Designing a minibinder against the ribosomal silencing factor RsfS

A binder for this site must cover oily and aromatic side chains that lie close to charged ones. Burying the first kind releases water and is generally favorable, whereas burying the second is costly unless a polar partner takes the water's place. The target is the ribosomal silencing factor RsfS from an unclassified member of the Bacillota, and the binder is a 68-residue helical protein. No binding was measured: every structure and outcome here comes from prediction.

Target sequence: MVRLVIHLLVNLEKLQAELPSTHHAKLAAAAALEKKADDVVLIDMSSVSIMADYFLVCSVHTEGHARGVREAIEESMETSELKLRRREGSDSSGWVLLDWGDIVVHIFRGSEREYYDLEGLWGDAPAVKVEDTRSGDAV

Starting binder sequence: METEEEREKRERKEPAERVFEVLYERRREAGLSEASNRFLRRFVKHMKRVPDAPDDEGFDELERRLDR

Computed backbone of the complex, before any changes:
């Protein structure tokens, strides 16, 4: 687990170092993947809005899964000394929002992701599905 | 008397309204601009299109806040 997280972080950091928010977005995505969140998508909002640099969108299946993903993301961001500004929704809700300023995380459960369709709303923003390197790692 | 369907609609609307407040405060923190105003207007119009909110005073009020 630690090696896979480090591998993901090293690859992303080698590509870019121009924004601290890019580094923190990658850490949040890695934390979500570590806890097996599904369909982890990172939306680059910086080219389309000054309100945020990144939105992270991911899916969970149960309340316990939501709690695990949320806690992992919060711990990773706290380790990087980011302070959570706002939280909306509980782990029992279908949509949890975590706001770190330039990074906003959206955790959806069940069909709520498709119902609200934030990805369609910002479909003209660059977006990347973040894959667990282990799923594509034959080495 | 609130039906199951009406309760479900209300429960799905509340998270979207709360998320709007987060994004609205970020707009104020980043400075008021026409681009950020359009961004939020897209959000509100998109949320009004969820299947069960064709006449939603809550989202109409949010739009009015952006137009002032």
């Amino acid at each position: 687990m630690v090696r896979l997280v480090i591998h993901l972080l090293v690859n992303l950091e080698k590509l870019q170092a121009e924004l601290p928010s890019t580094h923190h977005a990658k850490l949040a995505a890695a934390a979500a993947l570590e806890k097996k969140a599904d369909d982890v998508v990172l939306i680059d909002m910086s080219s389309v809005s000054i309100m945020a640099d990144y939105f992270l969108v991911c899916s969970v299946h149960t309340e316990g899964h939501a709690r695990g993903v949320r806690e992992a993301i919060e711990e990773s961001m706290e380790t990087s000394e980011l302070k959570l500004r706002r939280r909306e929704g509980s782990d029992s809700s279908g949509w949890v929002l975590l706001d770190w300023g330039d990074i906003v995380v959206h955790i959806f459960r069940g069909s709520e992701r498709e119902y609200y369709d934030l990805e369609g709303l910002w479909g003209d923003a660059p977006a990347v599905k973040v894959e667990d390197t282990r799923s594509g790692d034959a080495v | 008397m609130e039906t199951e369907e009406e309760r479900e609609k209300r429960e799905r609307k509340e998270p979207a309204e709360r998320v709007f407040e987060v994004l609205y405060e970020r707009r104020r923190e980043a400075g008021l601009s026409e681009a950020s105003n359009r961004f939020l207007r897209r959000f509100v119009k998109h949320m009004k299109r969820v299947p069960d909110a064709p006449d939603d005073e809550g989202f109409d009020e949010l739009e009015r806040r952006l137009d002032r």

Each design applies swaps to the current lead, the best binder so far. The first lead is the starting sequence, which the model cannot place on the target with confidence.

(1) If Arg42Val and Phe43Leu are applied to helix 2, predicted binding goes down. The swaps remove a positive charge and an aromatic ring, but neither version has a reliable placement, so contacts cannot explain the decline. The starting sequence remains the lead.

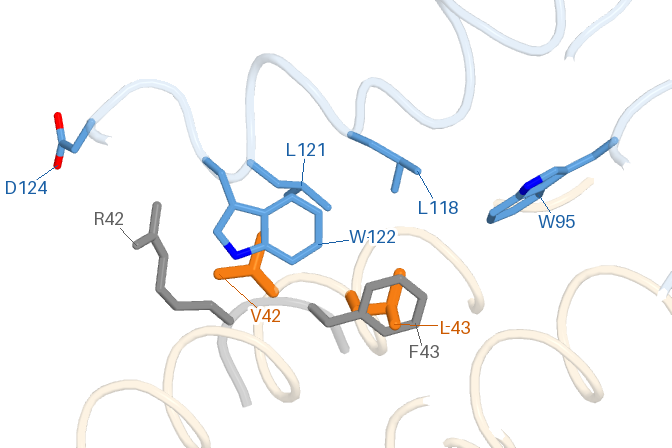
Arg42Val and Phe43Leu near target Trp95, Leu121, Trp122 and Asp124, with old side chains in gray, new ones in orange and target residues in blue. Dashes in these pictures mark polar contacts in a single prediction; the discussion ignores those that don't recur across predictions.

(2) The effect of Glu8Leu and Leu23Phe, both in helix 1, is predicted to be strongly favorable. The binder now settles into a defined position, with Phe23 against the target's Met51, Phe55 and Val104, while Leu8 makes no lasting contact. A broad aromatic ring plausibly fills this hydrophobic patch better than leucine, although the pairing leaves the credit uncertain. This design becomes the lead.

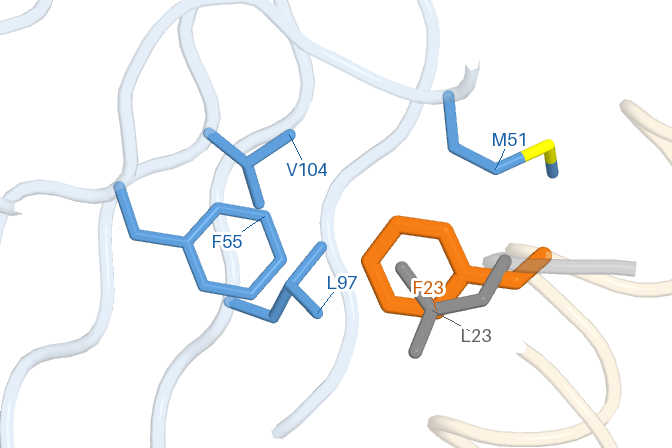
Leu23Phe with target Met51, Phe55, Leu97 and Val104.

(3) Relative to the current lead, Val22Thr in helix 1 with Ser33Ile in helix 2 is computed to be worse. Val22 lies against the target's Arg86, Glu88, Leu97 and Asp99. Threonine keeps Arg86 and hydrogen-bonds to Glu88 but loses the other two, so its hydroxyl may be a poor exchange for a methyl group. Ile33 loses serine's faint contact with target Ile50, and the lead stands.

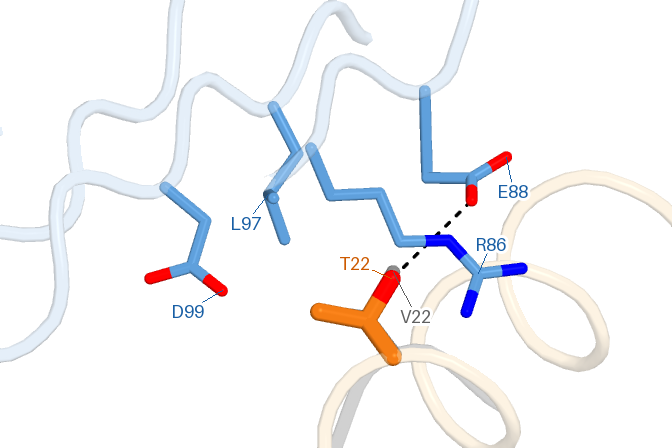
Val22Thr with target Arg86, Glu88, Leu97 and Asp99.

(4) Compared with the lead, the Ala16Glu and Glu21Ala variant ranks far lower for predicted binding. In helix 1, Ala16 grazes the target's Trp95 and Tyr116, and Glu21 grazes Arg86. The variant has no dependable placement and is dropped. A carboxylate forced beside two aromatic rings is a plausible cause.

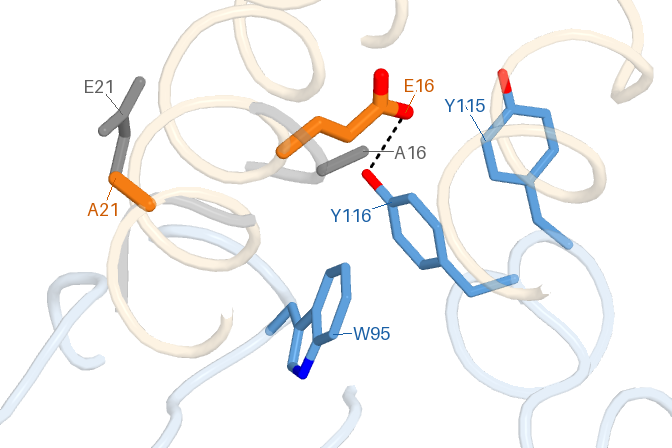
Ala16Glu and Glu21Ala, shown with target Trp95, Tyr115 and Tyr116.

(5) For Leu8Glu in helix 1 and Gly58Asp in helix 3, the predicted verdict is neutral. Neither position holds a steady target contact before or after, and the lead is unchanged. Since restoring Glu8 has no evident cost, Phe23 probably accounts for the gain in design 2.

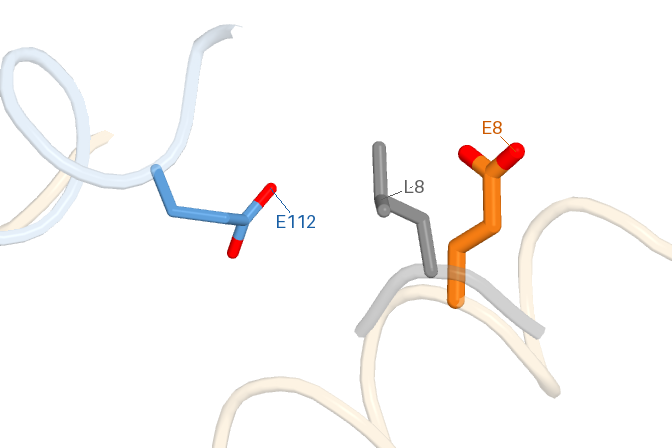
Leu8Glu with target Glu112.

(6) Arg26His, Phe39Tyr, Arg42Lys and Met47Lys greatly weaken predicted binding. In helix 1, Arg26 forms a salt bridge with target Asp99 and hydrogen bonds to the backbone of Met51 and Gly101. In helix 2, Phe39 nestles among target residues including Met51, Phe55 and Trp122, Arg42 pairs with Asp124, and Met47 covers Trp95 and Tyr116. The swaps shorten two basic side chains and add polarity at two hydrophobic contacts. Any could explain why the model no longer places the binder reliably, and none is kept.

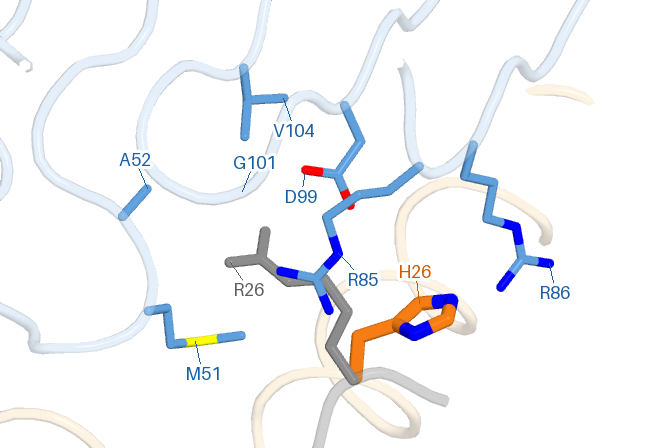
Arg26His with target Met51, Arg85, Asp99 and Gly101.

(7) If Arg12Ala and Pro15Ala are introduced into helix 1, binding is expected to fall. Arg12 forms a salt bridge with target Glu112, hydrogen-bonds to Ser111 and lies along Tyr115 and Tyr116. Alanine retains the backbone hydrogen bond to Tyr116 and some packing, but cannot supply the side-chain polar bonds. Their loss is the likelier cause, as position 15 touches the target only lightly either way. The lead stands.

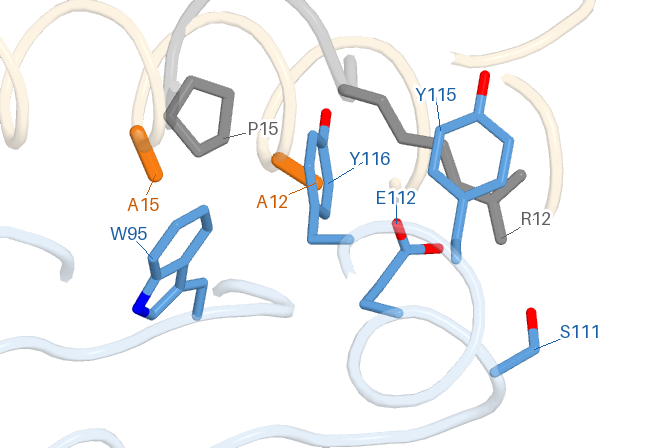
Arg12Ala and Pro15Ala with target Trp95, Ser111, Glu112, Tyr115 and Tyr116.

(8) The combination of Lys13Glu, Ala16Val, Phe43Gln and Ala53Phe has a strongly unfavorable predicted effect. In the lead, Phe43 of helix 2 rests on target Trp95, Lys13 and Ala16 of helix 1 brush Tyr116, and loop residue Ala53 has no steady contact. The variant cannot be positioned confidently and is discarded. Losing the ring at 43 or crowding position 16 could be responsible.

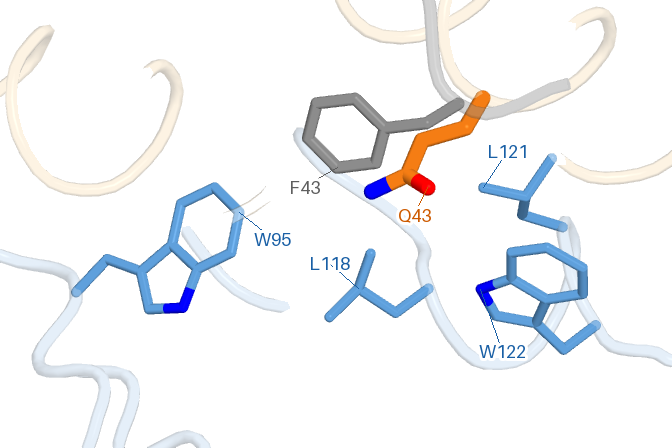
Phe43Gln with target Trp95, Leu118, Leu121 and Trp122.

(9) Against the lead, Phe23Tyr in helix 1 with Val50Ala in helix 2 is predicted to be about equivalent. Tyr23 stays on the target's Met51 and Phe55, exchanges Val104 for Leu97 and hydrogen-bonds to His106, while Ala50 loosens valine's contact with target Tyr115. The patch appears to tolerate a hydroxyl that finds a partner, though opposing effects could be cancelling. The lead is retained.

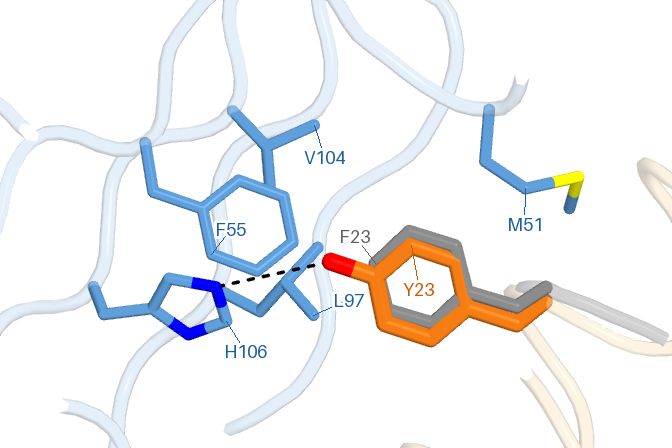
Phe23Tyr with target Met51, Phe55, Leu97, Val104 and His106.

(10) Set beside the lead, the Glu11Asp and Arg18Glu variant ranks about equally for modelled binding. In helix 1, position 11 loses a marginal contact with target Tyr116, and position 18, which only skimmed Glu88, now brings a like charge near it. Water may screen the repulsion at this edge of the interface. Neither swap is adopted.

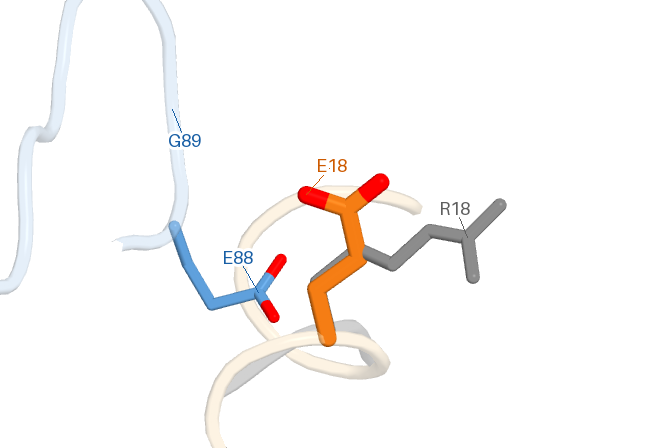
Arg18Glu with target Glu88 and Gly89.

(11) Arg26Lys in helix 1 and Ala35Glu in helix 2 are assessed as a predicted gain. Lysine preserves the salt bridge to target Asp99 and the backbone hydrogen bonds to Met51 and Gly101, while its nearby like charge changes from Arg85 to Arg86. Glu35 makes a new, light contact with target Ile50. The binder's Glu25 and Glu29 both gain salt bridges to Arg86, perhaps because the slimmer lysine leaves them room. This design becomes the lead.

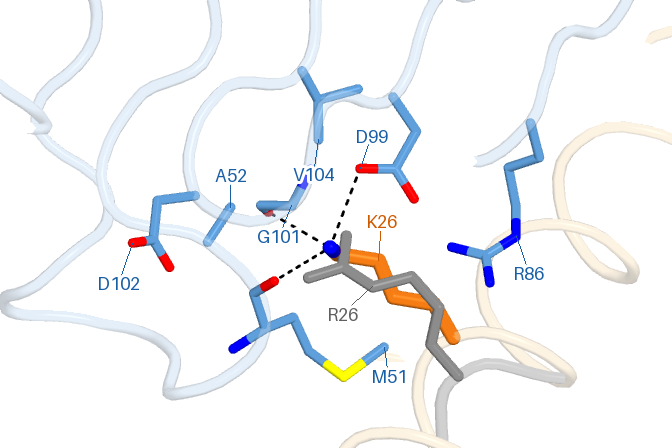
Arg26Lys with target Met51, Arg86, Asp99 and Gly101.

(12) Pro15Met in helix 1 and Phe43Tyr in helix 2 improve predicted binding. Proline only grazed target Tyr116, whereas the long, flexible methionine reaches Glu88, Gly89 and Trp95, and should also suit a helix better. Tyr43 touches Trp95 more lightly than phenylalanine did and brushes Leu121. The added packing at 15 may outweigh losses elsewhere, including Arg12's hydrogen bond to target Ser111. Both swaps enter the lead.

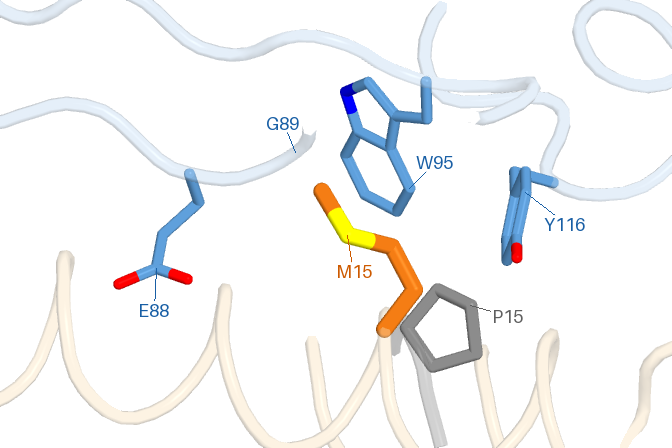
Pro15Met with target Glu88, Gly89, Trp95 and Tyr116.

(13) If helix 1 receives Val19Lys and Arg27Leu, predicted binding stays roughly flat. Lysine's hydrocarbon stem keeps valine's contacts with target Trp95 and Leu97, and it adds a salt bridge to Glu88 and a hydrogen bond to the Trp95 backbone. Leu27 adds target Ile50 to the existing Met51 contact. These gains may be offset, as Met15 leaves Glu88 and Gly89 and Phe23 leaves Phe55. The lead is unchanged.

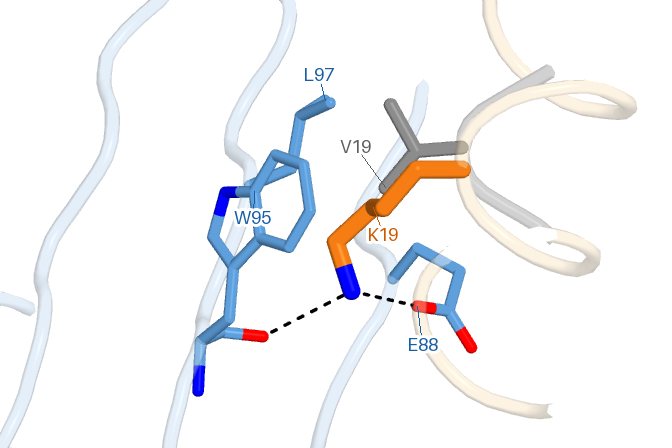
Val19Lys with target Glu88, Trp95 and Leu97.

(14) The effect of Glu25Asp and Ala30Leu in helix 1, with Ser33Glu and Pro51Leu in helix 2, is computed to be favorable. Asp25 forms a salt bridge with target Arg86, which Glu25 only just touches in the lead. Leu30 extends alanine's contact with target Ile50 to Met51, and Phe23 gains Met51, Leu97 and Val104. Glu33 has no steady contact, and the binder's Leu51 stays on target Tyr115 without proline's backbone hydrogen bond. Fuller hydrophobic cover and better charge pairing may both contribute, and all four swaps are carried forward.

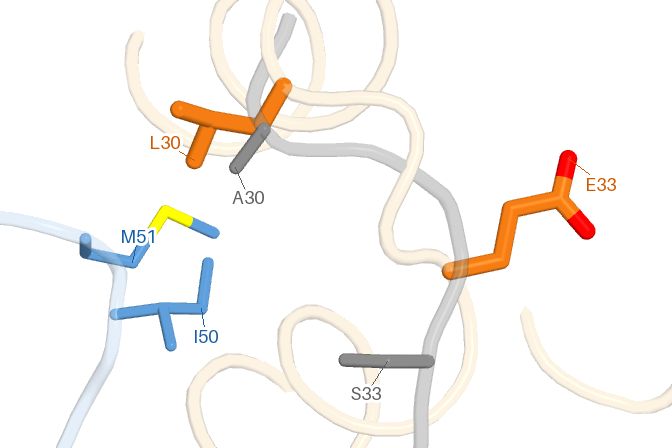
Ala30Leu and Ser33Glu with target Ile50 and Met51.

(15) Relative to the lead, Arg12Phe, Val19Tyr, Lys26Gln and Arg42Gly together are predicted to be far worse. Arg12 and Lys26 in helix 1 and Arg42 in helix 2 pair with the target's Glu112, Asp99 and Asp124, respectively. All three charges vanish, and a bulky ring replaces the valine lying on Trp95 and Leu97. No trustworthy placement remains, so the causes cannot be separated, and the design is set aside.

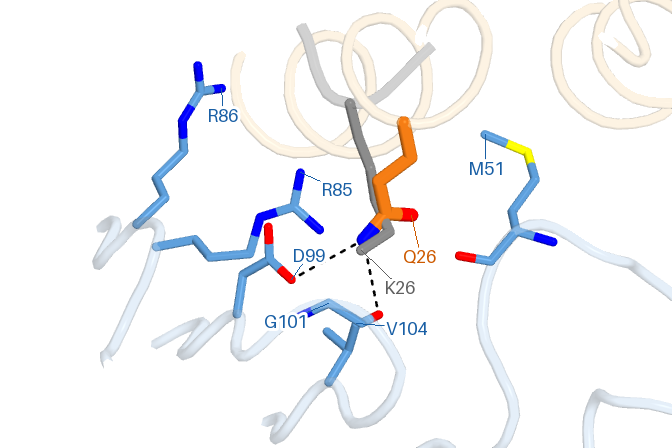
Lys26Gln with target Met51, Arg86, Asp99 and Gly101.

(16) Compared with the lead, the Val19Ala and Tyr43Arg variant ranks far lower for expected binding. In helix 1, Ala19 keeps target Trp95 but loses Leu97, which both valine and lysine reach. In helix 2, Arg43 gives up tyrosine's light touch on Trp95 for contacts with Leu121 and Trp122 and a salt bridge to Asp124, while Phe39 loses target Phe55. New polar bonds apparently fail to compensate for thinner central packing. The lead stands.

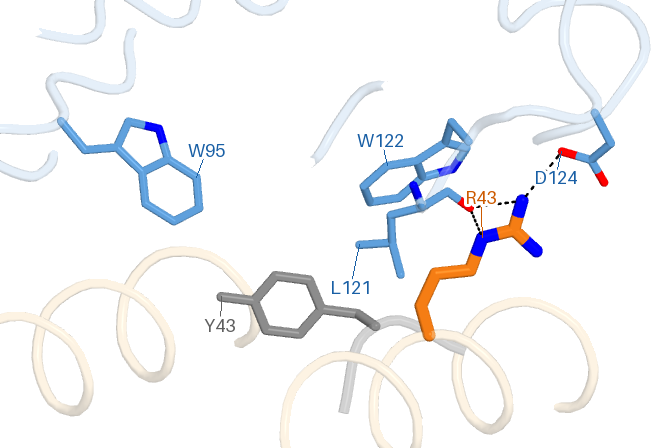
Tyr43Arg with target Trp95, Leu121, Trp122 and Asp124.

(17) For Lys26Thr in helix 1 and His46Met in helix 2, the predicted verdict is a loss. Short, neutral threonine still touches target Met51 but forfeits the Asp99 salt bridge and both backbone hydrogen bonds. Methionine keeps target Leu121 but cannot replace histidine's hydrogen bonds to the backbone of Tyr116 and Asp117. Phe23 also loses much of its packing. Both positions appear to need polar side chains that reach their partners, and neither swap is kept.

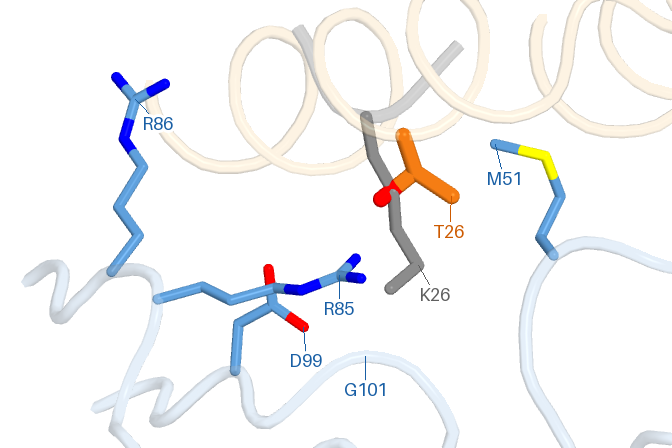
Lys26Thr with target Met51, Arg86, Asp99 and Gly101.

(18) Phe23Tyr, Glu29Leu, Leu32Tyr and Arg42Ile weaken predicted binding. In helix 1, Tyr23 keeps the target's Met51 and Phe55 but loses Leu97 and Val104, and Leu29 gives up salt bridges to Arg85 and Arg86. Loop residue 32 stays on target Ile50. In helix 2, Ile42 retains only Trp122, losing the Asp124 salt bridge and the Leu121 backbone bond. Since Tyr23 was tolerated in design 9, the missing charges are the likelier explanation. The lead is unchanged.

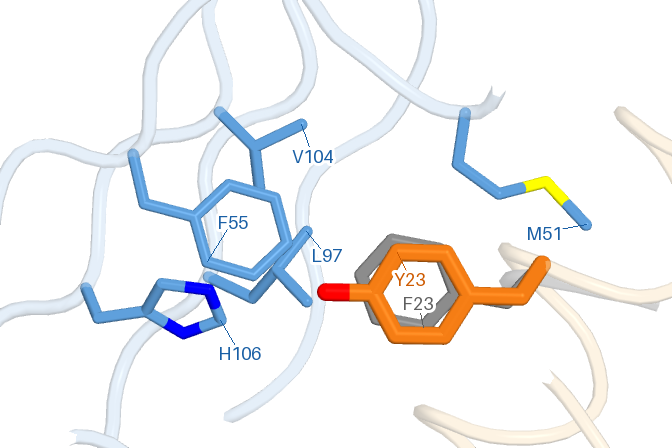
Phe23Tyr with target Met51, Phe55, Leu97, Val104 and His106.

The best binder overall is design 14, which accumulates the swaps of designs 2, 11, 12 and 14. Its interface is modelled with confidence, and its predicted binding far exceeds that of the starting sequence.

Final binder sequence: METEEERLKRERKEMAERVFEVFYDKRRELGLEEESNRFLRRYVKHMKRVLDAPDDEGFDELERRLDR

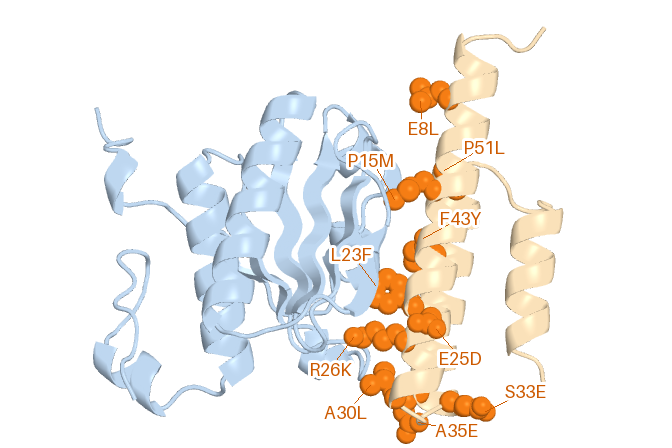
The whole final complex, with the target in pale blue, the binder in pale orange and side chains that differ from the start as orange spheres.

The predictions favor a hydrophobic center built from helices 1 and 2. An aromatic ring at binder position 23, supported by Phe39, covers the target's Met51 and Phe55. Met15, Val19 and Met47 surround target Trp95, with Val19 and Val22 reaching Leu97, while Leu30 and Leu32 cover target Ile50. Every lead retains alanine at 16 and an aromatic residue at 43.

Around this center, the predictions favor complementary charges: binder Arg12 for target Glu112, Lys26 for Asp99, Arg42 for Asp124, and acidic residues at 25 and 29 for Arg86 and Arg85. Lys26, Arg42 and His46 also hydrogen-bond to the target's backbone. Because the swaps came in groups, these individual roles remain inferences. The changes to avoid, by the same predictions, are stripping those charges or hydrogen bonds, enlarging position 16, shrinking position 19, and placing polar groups on hydrophobic contacts where they find no partner or disrupt packing.